# Reading the interface of a minibinder against a GNAT acetyltransferase

The starting design was a helical minibinder of 82 residues, set against an acidic surface of a GNAT family N-acetyltransferase. All structures and outcomes here were computed, not measured.

Target: MHSPVFRAATLGDVDSCYAIEVESYEGDEAATREKIATRIQQYPDGFLCMELAGEVVGFINAGCAWEVVMSDEEFKELIGHDPKAPNVVIMSVVVHPKYQGKGYSSLLMKTFINSMKEKNKETIHLMCKERHIDLYKHFGYQYVKPSESDHGGMTWHEMVMKL

Starting binder: NEREKLARQRRVLEKIMAELMESPYYDGRKIRLESIVRYGIYIGPEGREEVLRERFKEKGFSEELLERVLELFAKYEPELEQ

The binder's helix 2 supplied most contacts: I31 met target E148, S35 and R38 engaged the region around target D72, and Y39 and Y42 lay against target I79. From helix 1, E2 and L6 rested on target W66, while R55 in helix 3 paired with target E74 and E77.

Mutations below are always in the binder, and each step was compared with the parent sequence, meaning the best design up to then.

## Step 1: I36H/R55Y

I36 only grazed target E74, while R55 formed salt bridges to target E74 and E77. My read on this pair: probably a large loss in predicted affinity. No reliable pose emerged. Tyrosine cannot replace arginine's charge, a plausible cause, though I36H may have contributed.

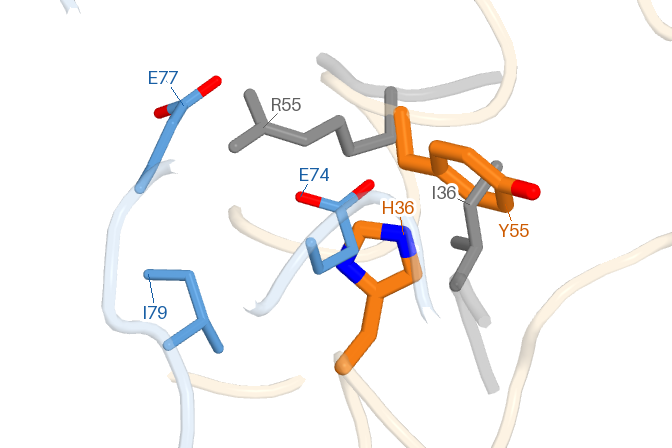
R55Y/I36H overlaid on the parent's pose near target E74, E77 and I79, with old side chains gray, new ones orange and target residues blue. In every panel, a dashed line is a polar contact in that particular model; the description keeps to bonds found in a majority of the models.

## Step 2: E2L/S35T

E2 lay against target W66, and S35 hydrogen-bonded to target D72 and the E73 backbone. The variant's predicted binding fell far short of the parent's, and its placement was uncertain. Threonine keeps the hydroxyl, but its extra methyl may have crowded a close approach.

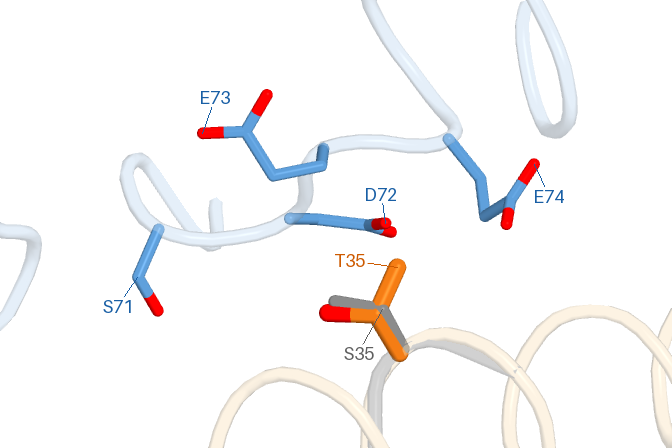
S35T overlaid on the parent's pose, beside target S71, D72, E73 and E74.

## Step 3: E2I/R38L

E2 touched target W66; R38 rested on target V69 and paired with D72. Modelled binding worsened sharply, with no dependable complex. Leucine could mimic arginine's greasy stem but not its charged tip, so I suspect the missing salt bridge.

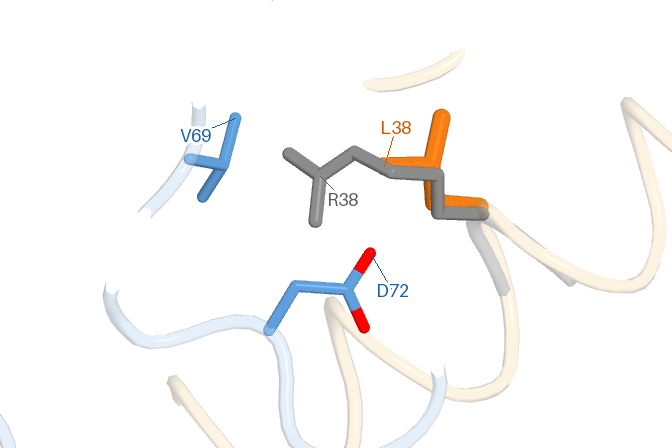
R38L overlaid on the parent's pose, with target V69 and D72.

## Step 4: E2R/Y39L/R55E

E2 sat on target W66, Y39 on target E74 and I79, and R55 bridged target E74 and E77. I read the prediction as a large drop in affinity. The binder found no convincing position. Glutamate facing two target glutamates should repel, though the other mutations clouded the attribution.

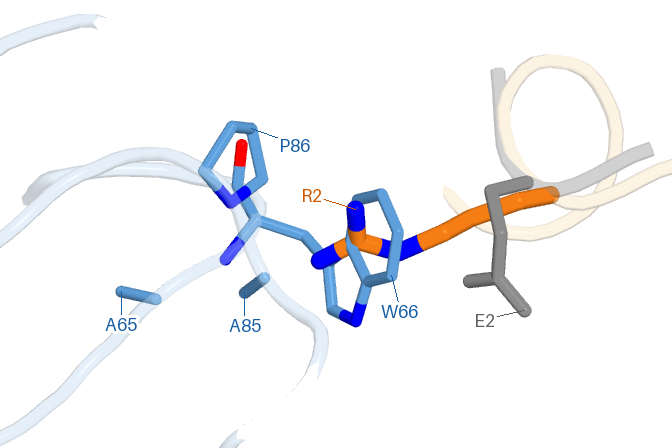
E2R overlaid on the parent's pose, near target A65, W66, A85 and P86.

## Step 5: R10E/R55Y

R10 brushed target E67, and R55 held target E74 and E77. This variant badly underperformed the parent in predicted binding and had no trustworthy pose. Both mutations removed positive charge near target acids, which probably hurt.

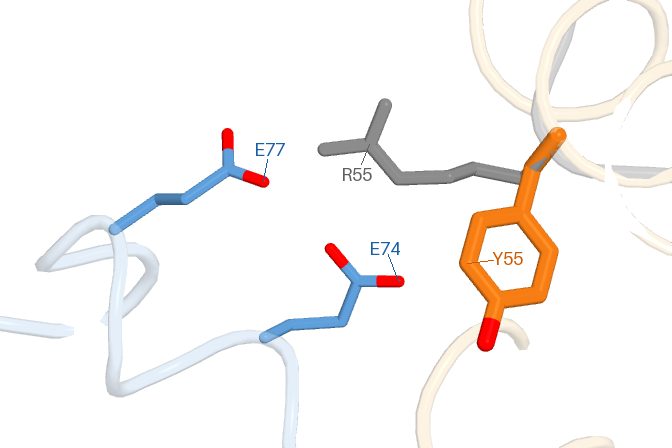
R55Y overlaid on the parent's pose, facing target E74 and E77.

## Step 6: R38Y/Y39N

R38 contacted target V69 and D72, while Y39 covered target E74 and I79. Computed binding became much worse, and the docking was unresolved. Giving up both a charge pair and a broad aromatic contact was a likely reason.

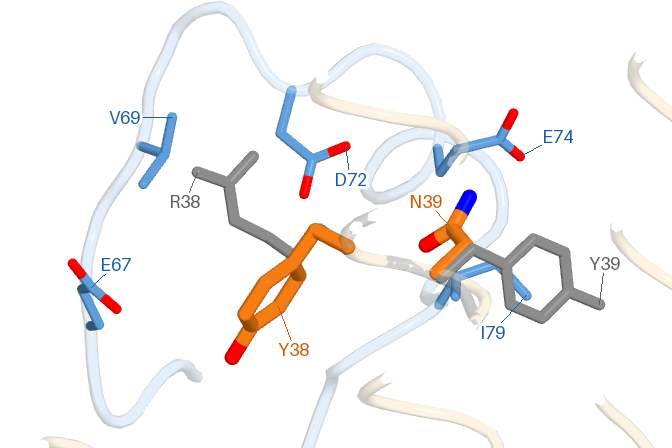
R38Y/Y39N overlaid on the parent's pose, with target E67, V69, D72, E74 and I79.

## Step 7: I31F/R38Q

I31 leaned on target E148, and R38 paired with target D72. My read here: probably a steep loss in modelled affinity. No credible arrangement was found. Glutamine can hydrogen-bond but lacks charge, and phenylalanine may have been too bulky.

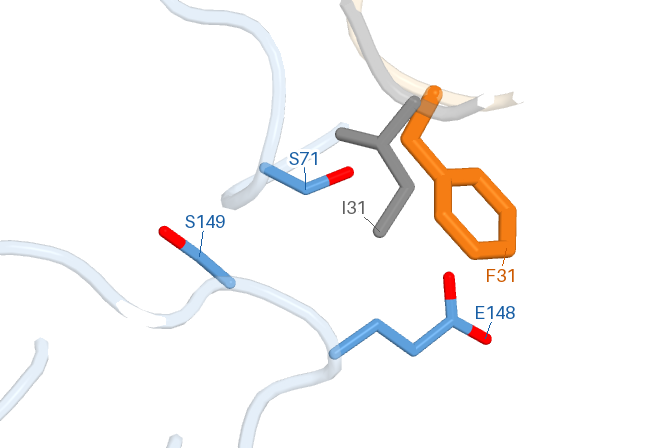
I31F overlaid on the parent's pose, near target S71, E148 and S149.

## Step 8: I31V/R38Y

The same positions changed: I31 by target E148, and R38 by target V69 and D72. Predicted binding trailed the parent's by a wide margin, again without a settled pose. Every R38 replacement had now fared this way, pointing to the arginine, although none was tested alone.

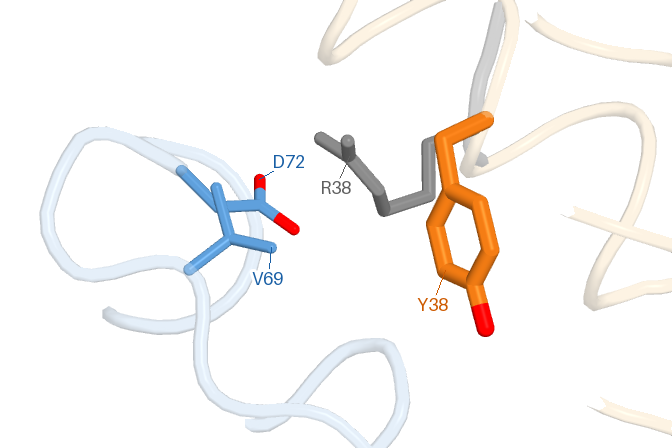
R38Y overlaid on the parent's pose, beside target V69 and D72.

## Step 9: E2Q/L6V

Both E2 and L6 rested on target W66. Predicted binding improved greatly, and this became the parent sequence. Q2 stayed on W66, while V6 now contacted target E67. Shedding a negative charge near an acidic surface may have helped, as may the smaller valine. Earlier variants also removed E2 and lost, but they carried other interface mutations, so the credit here stayed with the pair.

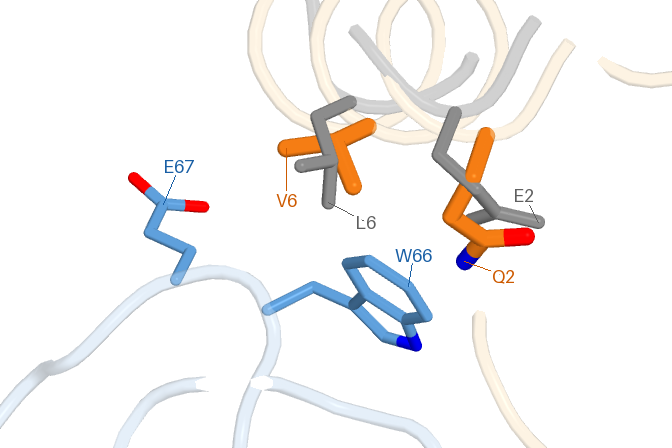
L6V/E2Q with target W66 and E67.

## Step 10: Y39R/A74E

Y39 lay across target E74 and I79; the binder's own A74, in helix 4, had no lasting target contact. My read on these: probably a loss in predicted affinity.

R39 kept tyrosine's contacts and added salt bridges to target E74 and E77, while the new binder glutamate stayed off the interface. However, R55 no longer nestled against target E74. The two arginines may have competed for the same acids.

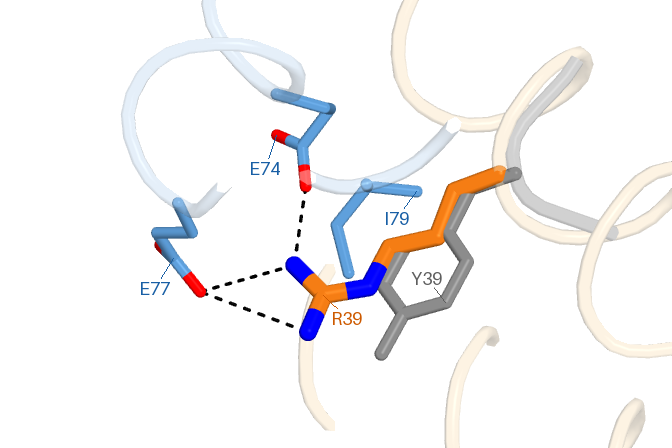
Y39R with target E74, E77 and I79.

## Step 11: N1D/I31V/Y39R

N1 had no stable contact, I31 touched target E148, and Y39 touched target E74 and I79. The variant's computed binding underperformed the parent's.

D1 remained uninvolved, V31 kept E148, and S35 settled against target D72. R39 again bridged both target glutamates, but R55 lost its packing on E74 and its salt bridge to E77. That repetition supported the idea of competition.

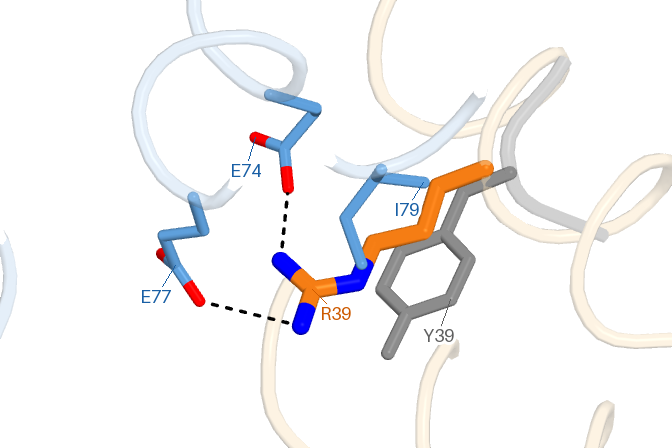
Y39R beside target E74, E77 and I79.

## Step 12: S35I/Y42L/R55Y

In this parent, S35 only skimmed target S71 through E74. Y42 lay on target I79 and G80, and R55 paired with target E74 and E77. Expected binding worsened severely, and no pose could be trusted. Added bulk at 35, a lost ring at 42 and a lost charge at 55 were all possible causes.

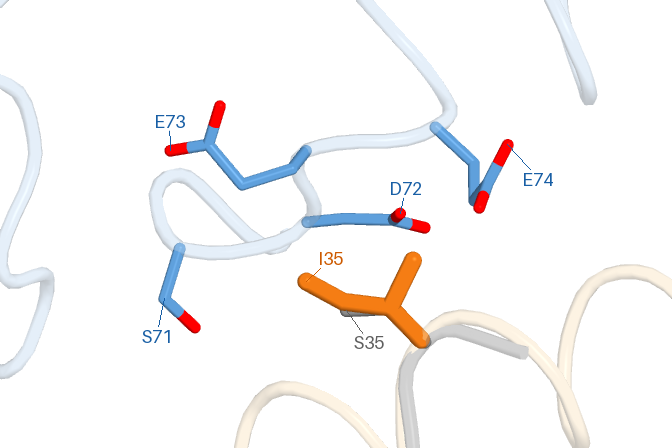
S35I overlaid on the parent's pose, near target S71, D72, E73 and E74.

## Step 13: S35T/Y42R

S35 lightly touched target S71 through E74, and Y42 covered target I79 and G80. I read this prediction as a large loss in affinity.

T35 pressed against target D72 and E74, and I31 reached target S149. R42 kept G80 and bridged to D72 but left I79, while R55 lost its bridge to E77. The new contacts apparently did not repay those losses.

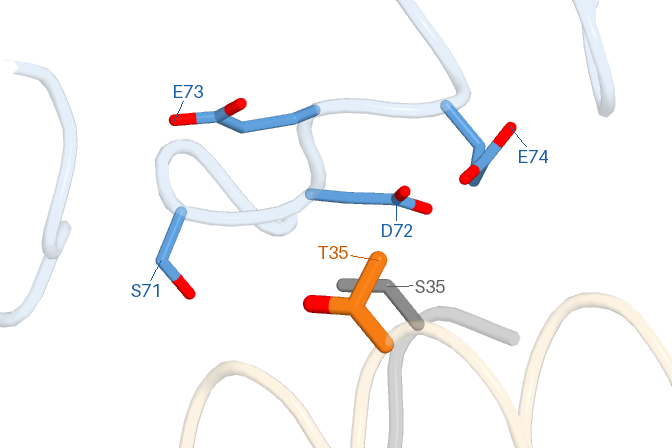
S35T with target S71, D72, E73 and E74.

## Step 14: R32H/Y39R/R55N

R32 grazed target E73, Y39 sat on target E74 and I79, and R55 bridged target E74 and E77. Modelled binding lagged far behind the parent's, with no well-defined complex. In this combination, at least, arginine at 39 seemed unable to stand in for R55.

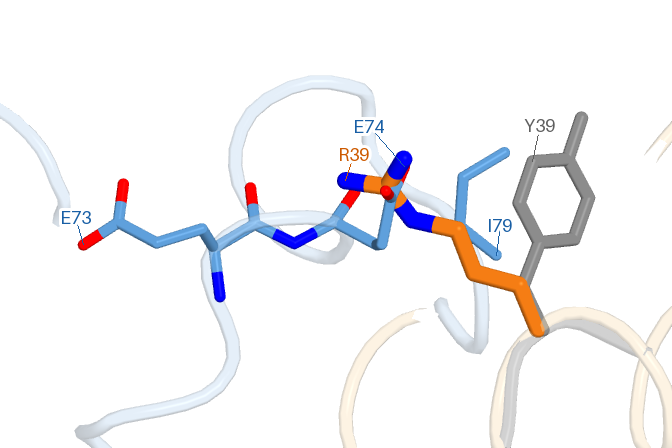
Y39R overlaid on the parent's pose, near target E73, E74 and I79.

## Step 15: M21Q/I31V/R32S

M21 had no persistent target contact, I31 met target E148, and R32 only brushed target E73. Predicted binding improved, making this the parent sequence.

Q21 stayed out of the interface. V31 now contacted target S71, E73 and E148 through D150, and S32 hydrogen-bonded to E73 and D150. Binder K30, V31 and S32 made backbone hydrogen bonds to D150; K30 also paired with E148, and R29 rested on D150.

Smaller side chains probably let the start of helix 2 approach the target loop, and exposed backbone NH groups at a helix's beginning suit an aspartate. I31V had not produced this network in step 11, which hinted at a role for R32S without isolating it.

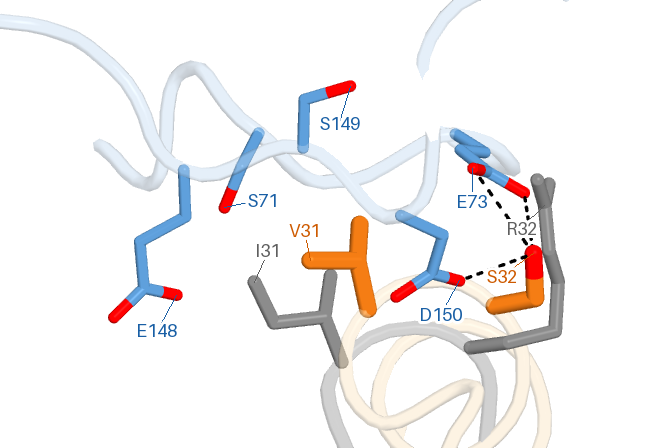
I31V/R32S with target S71, E73, E148, S149 and D150.

## Step 16: K30R/R55L

K30 paired with target E148 and bonded to D150 through its backbone; R55 bridged target E74 and E77. My read on this one: probably a major loss in computed affinity.

R30 preserved both interactions, whereas L55 scarcely reached E74. The missing salt bridges were the likeliest cause, even though binder E34 no longer sat near the like-charged target E148.

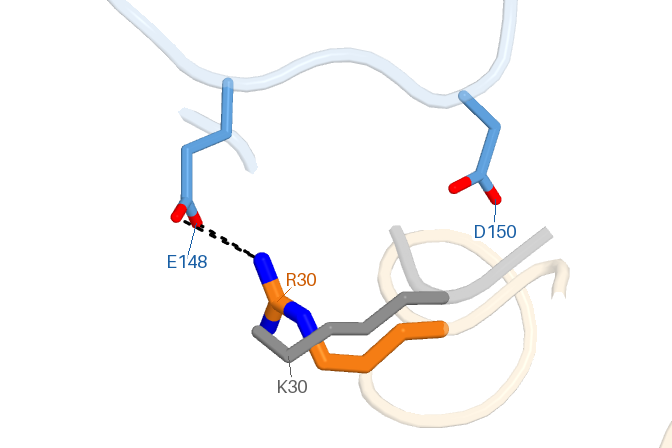
K30R with target E148 and D150.

## Step 17: K30P/R55K

K30 again started on target E148 and D150, and R55 on target E74 and E77. The variant's predicted binding fell below the parent's.

K55 kept both salt bridges, but P30 only grazed D150. Proline has neither a charge nor a backbone NH, which probably explained much of the decline. V31 also lost target E73, and although binder E34 was no longer near E148, binder E58 came close to target E77, another like-charge pairing.

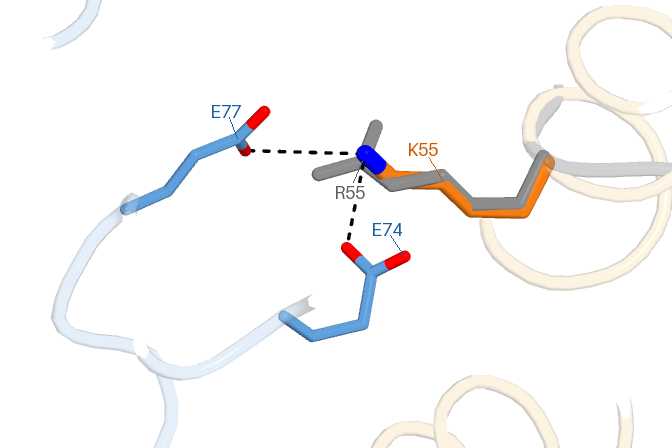
R55K with target E74 and E77.

## What this target wants

The best design came from step 15 and carried E2Q/L6V/M21Q/I31V/R32S. It had a confidently modelled interface and far better predicted binding than the start.

Final binder: NQREKVARQRRVLEKIMAELQESPYYDGRKVSLESIVRYGIYIGPEGREEVLRERFKEKGFSEELLERVLELFAKYEPELEQ

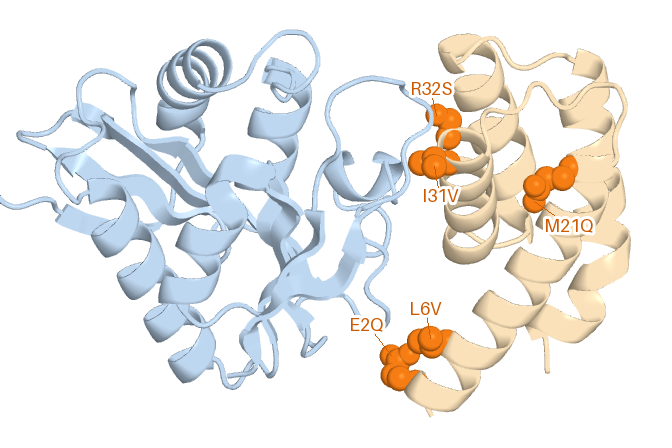
The final complex, with the target pale blue, the binder pale orange and side chains that differ from the start as orange spheres.

The predictions favored positive side chains matched to particular target acids: R38 with D72, R55 with E74 and E77, and K30 with E148. In the final model, binder R10 also paired with target E67, and binder K59 with target E73. Arginine at 30 and lysine at 55 preserved the contacts, though both appeared only in losing combinations.

Elsewhere, the favored binder had tyrosines at 39 and 42 covering target I79, a small serine at 35, and Q2 and V6 beside target W66 and E67. Compact V31 and S32, with a free backbone NH at 30, accompanied the hydrogen bonding to target D150.

The predictions argued against removing the positive charge at 38 or 55, enlarging 35, placing proline at 30, or trading either tyrosine for arginine just to add salt bridges. Since every step combined mutations, these preferences remain inferences.